# Nanobody mutants against Mycobacterium bovis Mb0899c

The target, from the uncharacterized Mycobacterium bovis protein Mb0899c: WLLVRGHGPQQPEISAYSHGHLTRVGPYLYCNVVDLDDCQTPQAQGELPVSERYPVQLSVPEVISRAPWRLLQVYQDPANTTSTLFRPDTRLAVTIPTVDPQRGRLTGIVVQLLTLVVDHSGELRDVPHAEWSVRLIF

The starting nanobody, numbered sequentially along its chain: QLQLVESGGGLVQAGGSLRLSCTASGSSYKMGWFRQGPGKEREFVASIIVESRRTYYADSVKGRFTISRDNAKNTLYLQMNSLKSEDTAVYYCAAKVVPLPRGGYDHWGKGTRVTVSS

A model of the two together, with the target as the first chain:
């Protein structure tokens, strides 16, 4: 499948910046919107050096921001993960503190690009079809 | 802390059926079933991505086992049909709370024993 991979689509990247460090990362999971069992795992999780003093500046490209997308903020205890849904065309950049007074240190950021599916009960559901992730290194 | 409690294990004859349950105290990204037979290493059985309901099965159980989840009860199920003696094991419920690509399942139940007799 070299021809397909050599000519495969460029997949969108997210950017995360903190105090002089920048990482740009492609998705670690990217599924066909018409067949969610047809997925690629094109890139690894990104890494970003951070400190408690400076936040992360996250930005997403237009292909993500024009669709509904979700930000997961993953903390030391994964049970404290927070989820924020952004409606299309409402947000393309987010400032994220690296420490939460109640949840502790932010250890990871996940961006999920959503698509609408019909489940076998006939209900419409928004589900992730692509995911990006950055690990924060203190 | 997320807690996982399995139930439904027992003794069943070969060719029979059994349904395992796992009640979770909270929500997670992915849930799965694993098993450990006598003198064997723990092995993957089935998993489900909670939100999309995508399912995955080990080859040894495809077509015989069905994983499902009741969203209202936070309960994971494993329907086991056409049971064989090699399905004898302690079955463990597991959960992965966040969709990070690295790392295994974060939380594990204590297991429920399934014995398949001939």
């Amino acid at each position: 499948w070299l021809l397909v991979r050599g000519h495969g689509p460029q997949q969108p990247e997210i950017s995360a910046y903190s105090h002089g460090h920048l990482t740009r990362v492609g998705p670690y999971l990217y599924c066909n919107v018409v067949d969610l069992d047809d997925c690629q795992t094109p890139q690894a999780q990104g890494e970003l050096p951070v400190s408690e003093r400076y936040p992360v500046q996250l930005s997403v490209p237009e292909v993500i921001s024009r669709a509904p997308w979700r930000l997961l903020q993953v903390y030391q205890d994964p049970a404290n993960t927070t989820s924020t849904l952004f409606r299309p065309d409402t947000r393309l950049a987010v400032t994220i503190p690296t420490v939460d007074p109640q949840r502790g240190r932010l250890t990871g950021i996940v961006v999920q690009l959503l698509t609408l599916v019909v489940d076998h009960s006939g209900e419409l559901r928004d589900v992730p079809h692509a995911e990006w992730s950055v690990r924060l290194i203190f | 802390q997320l807690q996982l409690v399995e139930s439904g294990g027992g003794l069943v004859q070969a060719g029979g059926s059994l349904r395992l349950s796992c009640t979770a105290s909270g929500s997670s990204y992915k849930m799965g079933w694993f098993r450990q037979g006598p003198g064997k290493e723990r092995e993957f059985v089935a998993s489900i991505i909670v939100e999309s309901r995508r399912t995955y099965y080990a080859d040894s159980v495809k077509g015989r086992f069905t994983i499902s989840r009741d969203n209202a009860k936070n309960t994971l199920y494993l329907q086991m049909n056409s049971l064989k003696s090699e399905d004898t094991a302690v079955y463990y419920c597991a959960a992965k709370v966040v969709p990070l690509p690295r790392g295994g399942y974060d939380h594990w139940g204590k297991g429920t024993r399934v014995t398949v007799s001939s």

All structures and binding changes here are computed predictions rather than measurements.

1. Claim: the binder mutant Arg53→Gly and the starting design, the first baseline, bind about equally. True or false? False; the mutant is predicted to bind slightly worse. Arg53 lies near the like charge of the target's Arg125, so removing it might seem helpful, but the mutant cannot be placed confidently on the target and the contacts leave the loss unexplained. The baseline stands.

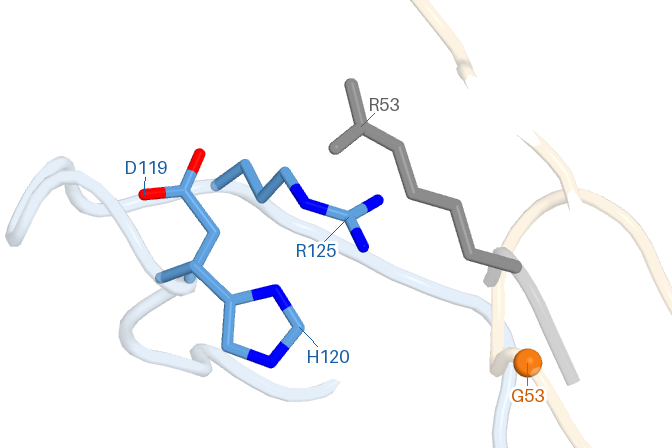
Arg53→Gly beside target Asp119, His120 and Arg125, with the old side chain gray, the new one orange and target residues blue. Here and below, any dashes link polar atoms that lie close in one sampled model; only those that persist from model to model count as bonds in the text.

2. How do Ser52→Ile and Val98→Gln together change binding? They erode predicted binding. In the baseline, Ser52 grazes target Val127, while Val98 rests against target Val74, Pro78 and Thr81. The mutant has no reliable pose. A polar glutamine may suit that largely nonpolar patch poorly, but neither mutation is tested alone, and both are dropped.

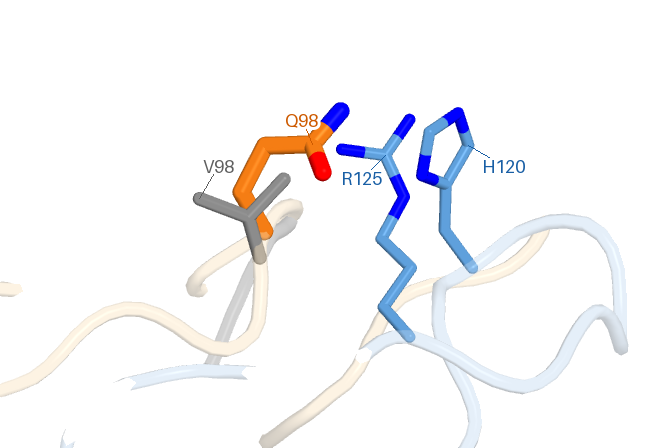
Val98→Gln, with the old binder laid onto the new pose and target His120 and Arg125 drawn.

3. Say whether Pro99→Ser with Pro101→Leu raises binding. It doesn't; it lowers predicted binding. Pro99 lies against target Leu72 and Val110 and makes a backbone hydrogen bond to target Tyr28, while Pro101 meets target Tyr28 and Gln45. The mutant's placement is uncertain. Proline restricts the backbone, so losing these rings may loosen the loop as well as alter its packing. Both prolines stay.

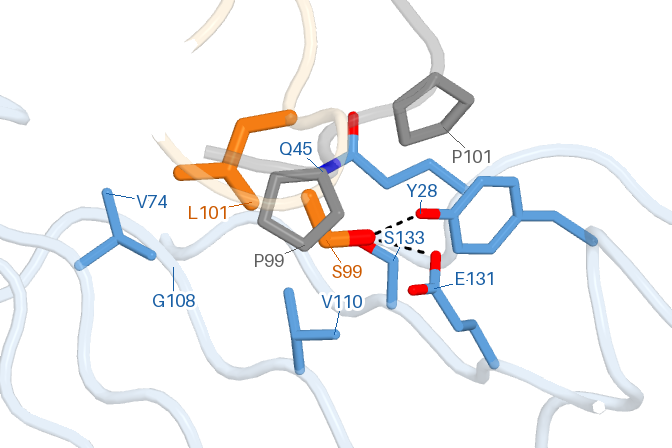
Pro99→Ser and Pro101→Leu, with target residues including Tyr28, Gln45 and Val110.

4. Up, down or flat: how do Arg102→Asp and Gly103→Leu affect binding? Up, by prediction. Arg102 holds a positive charge close to target Arg135, whereas Asp102 forms a salt bridge with it and a hydrogen bond to target Gln45. Leu103 brushes the same arginine, where glycine has no steady contact. Relief of repulsion is a plausible cause, though the credit cannot be divided. Both mutations enter the baseline.

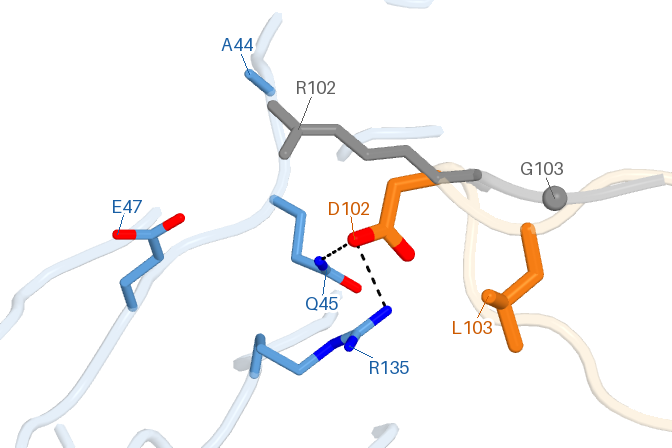
Arg102→Asp and Gly103→Leu beside target Ala44, Gln45, Glu47 and Arg135.

5. Claim: the Val97→Leu mutant and the baseline bind about equally. True or false? False; the mutant is predicted to bind better. Valine only just reaches target Pro78, but leucine, one carbon longer, settles against both Pro78 and Ala79. The extra reach probably buries more of this nonpolar stretch of target loop. Leu97 is carried forward.

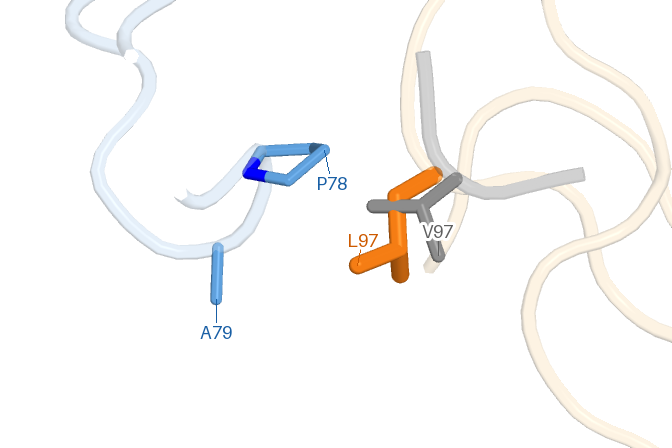
Val97→Leu beside target Pro78 and Ala79.

6. Explain briefly how Glu51→Ser with Pro101→Phe changes binding. It erodes predicted binding severely. Glu51 makes a salt bridge with target Arg70, a backbone hydrogen bond to target Arg125 and a packing contact with target Pro128. Pro101 sits against target Tyr28 and Gln45. No dependable pose emerges for the mutant. A short, neutral serine cannot keep the salt bridge, though the bulky phenylalanine may also contribute. Neither is kept.

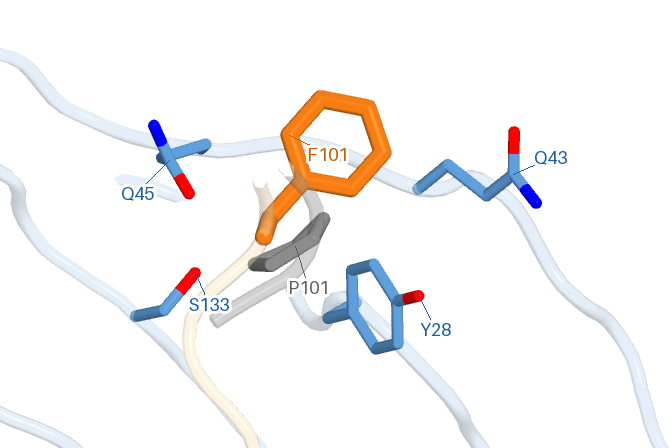
Pro101→Phe with target Tyr28, Gln43, Gln45 and Ser133.

7. Do Val98→Leu and Pro99→Trp raise binding? They don't; predicted binding falls sharply. Val98 fits against target Val74, Pro78 and Thr81, and Pro99 against Leu72 and Val110 on the target's strands. The mutant cannot be positioned with confidence. Both replacements are hydrophobic, which suggests that size or loop shape matters here too. The baseline is unchanged.

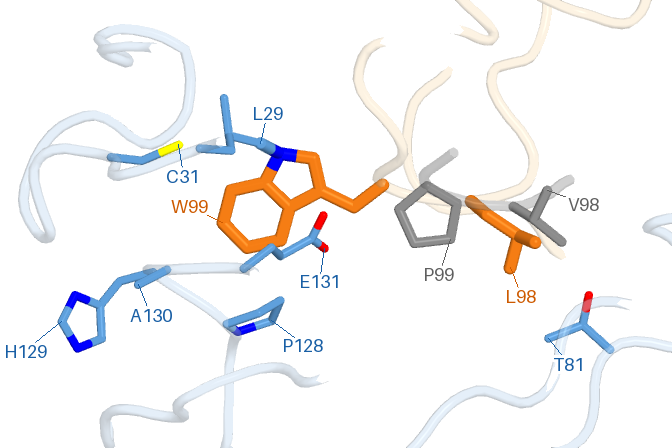
Val98→Leu and Pro99→Trp, with target residues including Leu29, Thr81, Pro128 and Glu131.

8. Answer with up, down or flat: how do Ser52→Thr and Leu103→Ala affect binding? Down, as modelled. Ser52 skims target Leu36, Arg125, Val127 and Pro128, and threonine retains only the last two. Alanine gives up Leu103's light contact with target Pro78 and Arg135. Elsewhere, binder Tyr29 stops packing against target Glu131 and binder Glu51 loses its backbone hydrogen bond, although binder Asp102 gains packing with target Gln45. Small losses may add up, and the pair is discarded.

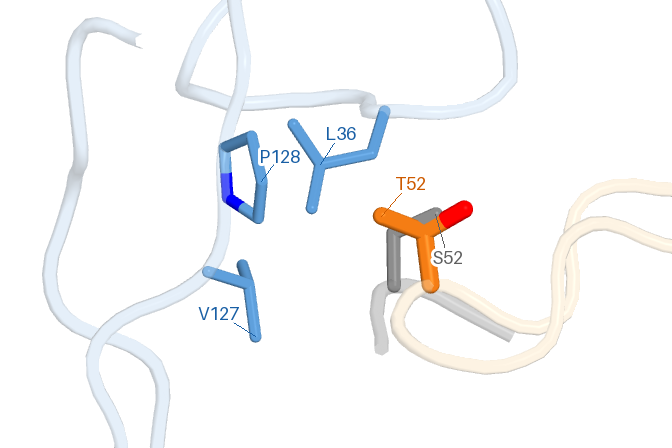
Ser52→Thr beside target Leu36, Val127 and Pro128.

9. Claim: Arg53→Gly, made on the present baseline, leaves binding about equal. True or false? True, according to the prediction. Arg53 now has a salt bridge with target Asp119 while remaining near target Arg125, and glycine makes no lasting contact. Removing an attraction and a repulsion together may roughly cancel. The baseline keeps Arg53.

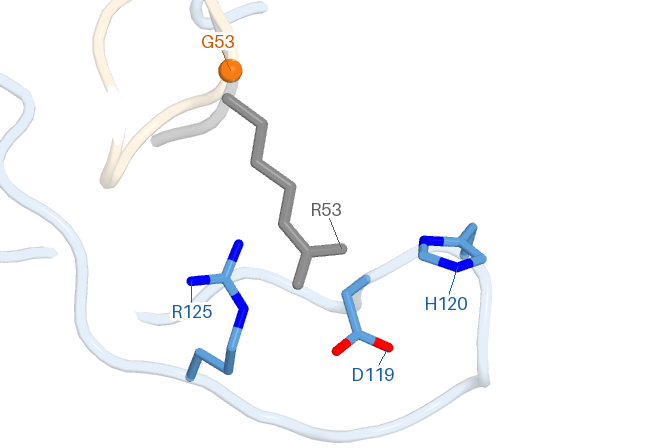
Arg53→Gly beside target Asp119, His120 and Arg125.

10. How does Ser52→Tyr change binding? It leaves predicted binding about as is. In place of serine's glancing contacts, tyrosine lies against target Leu29, Cys31, Pro128, His129 and Glu131 and hydrogen-bonds to the last. However, binder Leu97 loses its packing with target Pro78, and binder Glu51 its backbone hydrogen bond. The local gain may be offset elsewhere, and Ser52 stays.

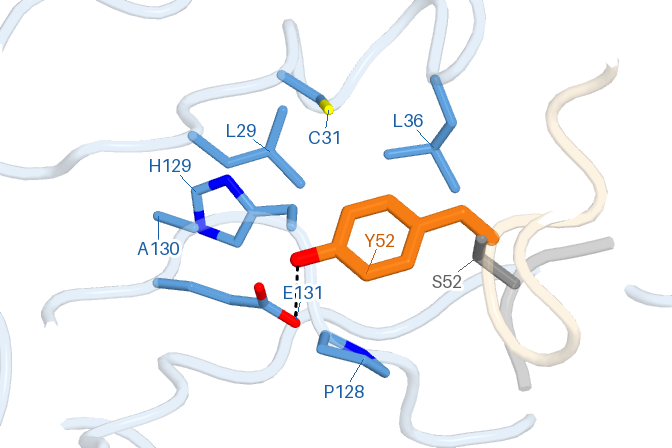
Ser52→Tyr among target residues including Leu29, Cys31, Pro128, His129 and Glu131.

11. Say whether Arg54→Tyr raises binding. It doesn't; it lowers computed binding. Tyrosine keeps arginine's contacts with the target's loop residues Asp37 and Cys39 and adds its strand residues Leu29 and Cys31. Among other shifts, binder Leu97 and Glu51 lose the same contacts as with Ser52→Tyr. That mutant tolerates those losses, so the contacts do not readily explain this decline. Arg54 remains.

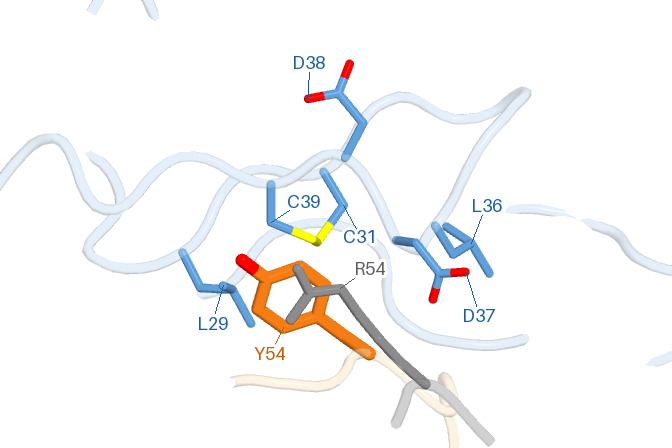
Arg54→Tyr with target residues including Leu29, Cys31, Asp37 and Cys39.

12. Up, down or flat: how does Arg53→Pro affect binding? Flat, by prediction. Proline sheds both the salt bridge to target Asp119 and the repulsion from target Arg125, and only grazes target Asp37. Neighbouring binder Arg54 trades target Cys39 for Cys31 and Leu36. As with glycine, position 53 seems to contribute little on balance. The mutation is not adopted.

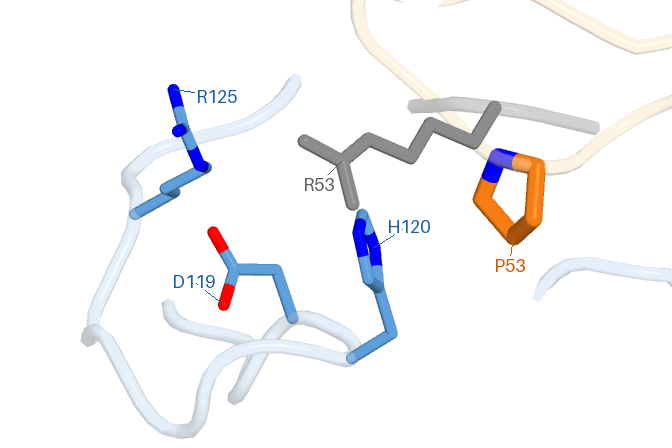
Arg53→Pro with target Asp119, His120 and Arg125.

13. Claim: the single mutant Pro101→Phe and the baseline bind about equally. True or false? False; the mutant is expected to bind worse. Phenylalanine exchanges proline's packing against target Tyr28 and Gln45 for contact with target Gln43 and a backbone hydrogen bond to Gln45. The compact proline probably fits better, and it stays. The larger fall when Glu51→Ser accompanies this mutation suggests that binder Glu51 matters in its own right.

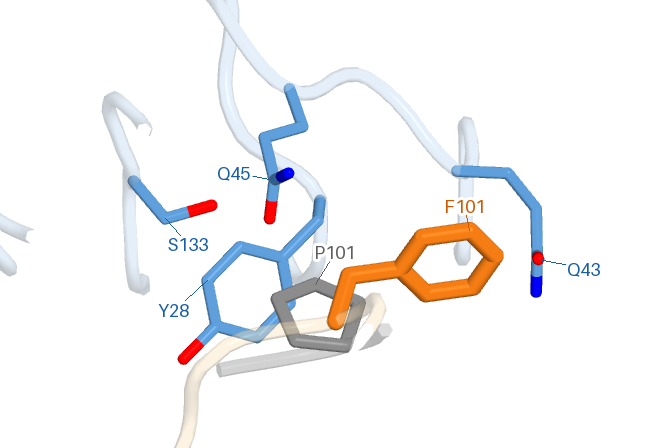
Pro101→Phe beside target Tyr28, Gln43, Gln45 and Ser133.

14. Explain briefly how Arg54→Asn changes binding. It leaves modelled binding much as it is. Packing against target Asp37 and Cys39 gives way to a hydrogen bond to the backbone of target Leu36, and binder Leu103 settles against target Arg135, apparently an even trade. Binder Glu51 loses its backbone hydrogen bond to target Arg125, so that bond seems dispensable. The baseline stands.

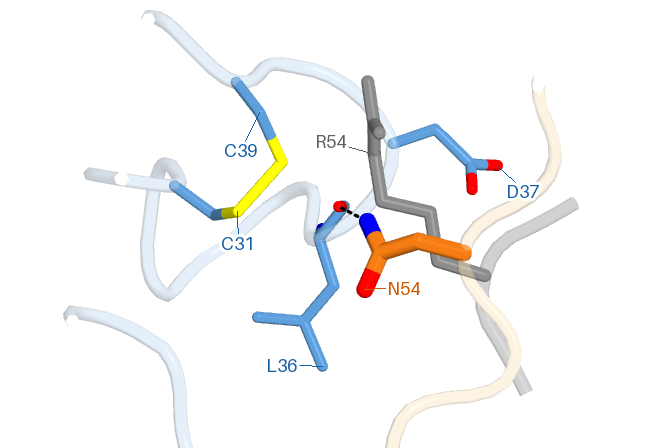
Arg54→Asn beside target Cys31, Leu36, Asp37 and Cys39.

15. Does Tyr29→Lys raise binding? It doesn't; it lowers predicted binding greatly. Tyr29 both leans on target Glu131 and hydrogen-bonds to it. Lysine could in principle pair with that acid, yet the mutant has no trustworthy pose. A flexible charged chain is probably a poor substitute for a rigid ring that supplies surface and positions a hydroxyl. Tyr29 is retained.

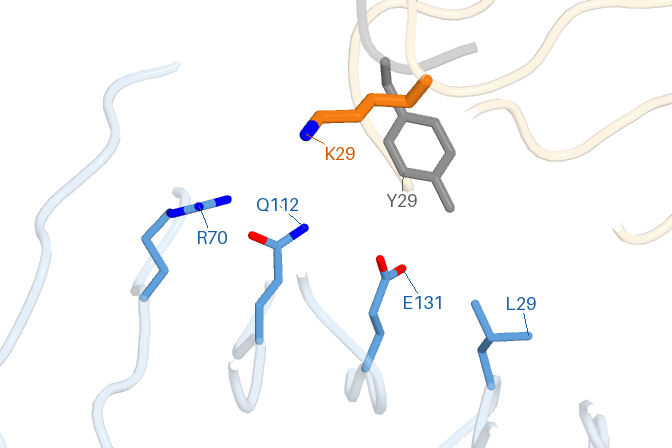
Tyr29→Lys with target Leu29, Arg70, Gln112 and Glu131.

16. Answer with up, down or flat: how does Asp102→His affect binding? Slightly up, as computed. Histidine gives up the salt bridge to target Arg135 but keeps the hydrogen bond to target Gln45 and lies against both residues. Packing by its mostly neutral ring appears to make up for the lost charge pair. His102 joins the baseline.

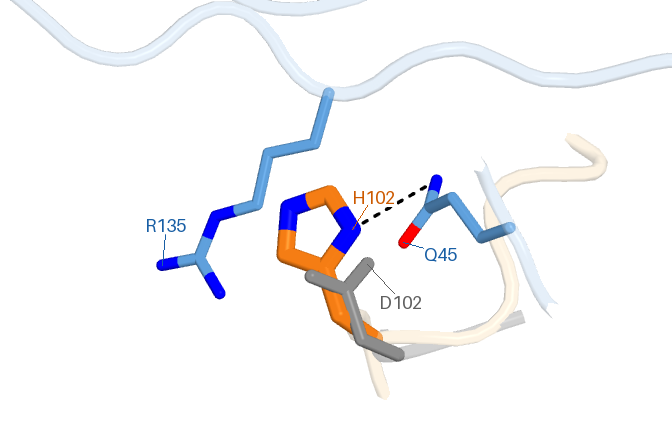
Asp102→His beside target Gln45 and Arg135.

17. Claim: the His102→Glu mutant and the baseline bind about equally. True or false? False; the mutant is predicted to bind far worse. Glutamate keeps the hydrogen bond to target Gln45 but has neither histidine's packing nor aspartate's salt bridge. Despite new contacts at binder positions 52 and 53, Leu97 loses its packing with target Pro78 and Ala79, and Val98 with target Val74. The longer acid may unsettle the loop, so negative charge alone seems insufficient. His102 stays.

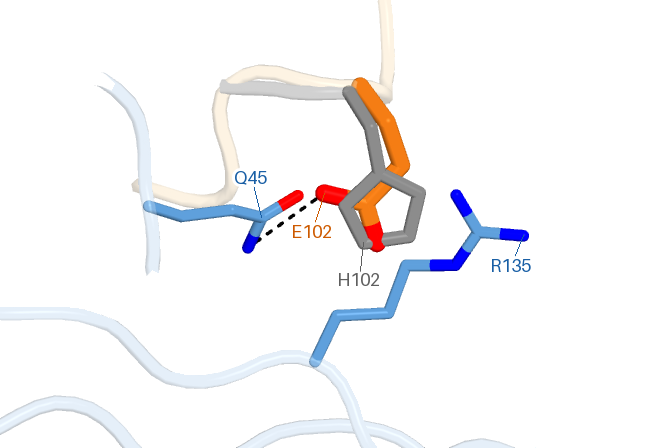
His102→Glu beside target Gln45 and Arg135.

18. How do Arg54→Tyr and Pro99→Asn together change binding? They erode predicted binding severely. In the baseline, Arg54 meets target Asp37 and Cys39, and Pro99 covers target Leu72 and Val110. The mutant's pose is unresolved. Arg54→Tyr alone costs less, albeit on an earlier baseline, which suggests that a polar, more flexible asparagine at the nonpolar patch adds to the damage. Neither mutation is kept.

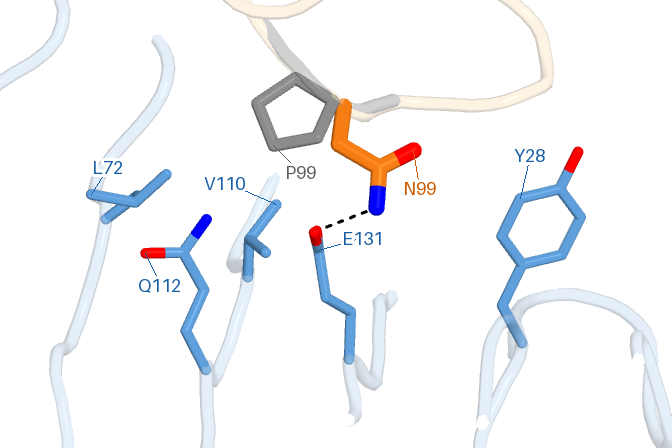
Pro99→Asn with target Tyr28, Leu72, Val110, Gln112 and Glu131.

The best design overall is mutant 16, which differs from the start by Val97→Leu, Arg102→His and Gly103→Leu. It is predicted to bind far better than the start, and its interface is modelled with moderate confidence.

Its sequence: QLQLVESGGGLVQAGGSLRLSCTASGSSYKMGWFRQGPGKEREFVASIIVESRRTYYADSVKGRFTISRDNAKNTLYLQMNSLKSEDTAVYYCAAKLVPLPHLGYDHWGKGTRVTVSS

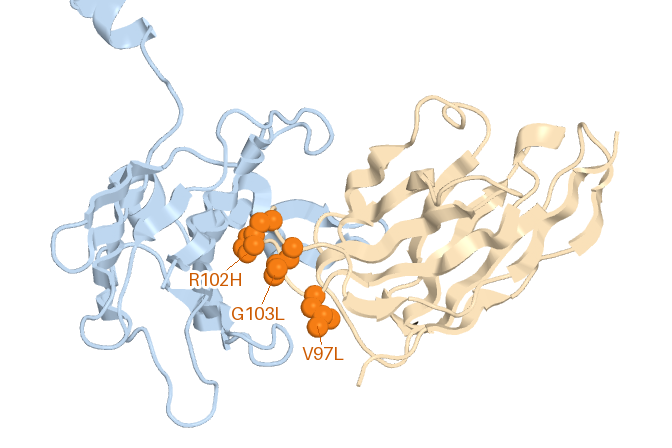
The whole final complex, with the target pale blue, the binder pale orange and side chains that differ from the start as orange spheres.

Against this target, the predictions favor a nonpolar binder loop at positions 97–101. Leu97 reaches target Pro78 and Ala79; Val98 covers target Val74, Pro78 and Thr81; Pro99 meets target Leu72 and Val110; and Pro101 fits against target Tyr28 and Gln45. Leu100, never varied, rests on target Val74, Gly108 and Val110. At position 102 they favor a side chain that engages both target Gln45 and Arg135, with histidine slightly ahead of aspartate. Leucine at 103 is supported only by paired mutations. Outside this loop, they favor keeping Tyr29 against target Glu131 and the acidic Glu51 opposite target Arg70.

Binder positions 52–54 allow some variety, though no replacement there improves predicted binding. The predictions disfavor lysine at 29, tyrosine at 54, phenylalanine at 101 and glutamate at 102. Less directly, through paired mutations, they also disfavor polar or larger residues at 98 and 99, and an arginine at 102 facing the target's Arg135.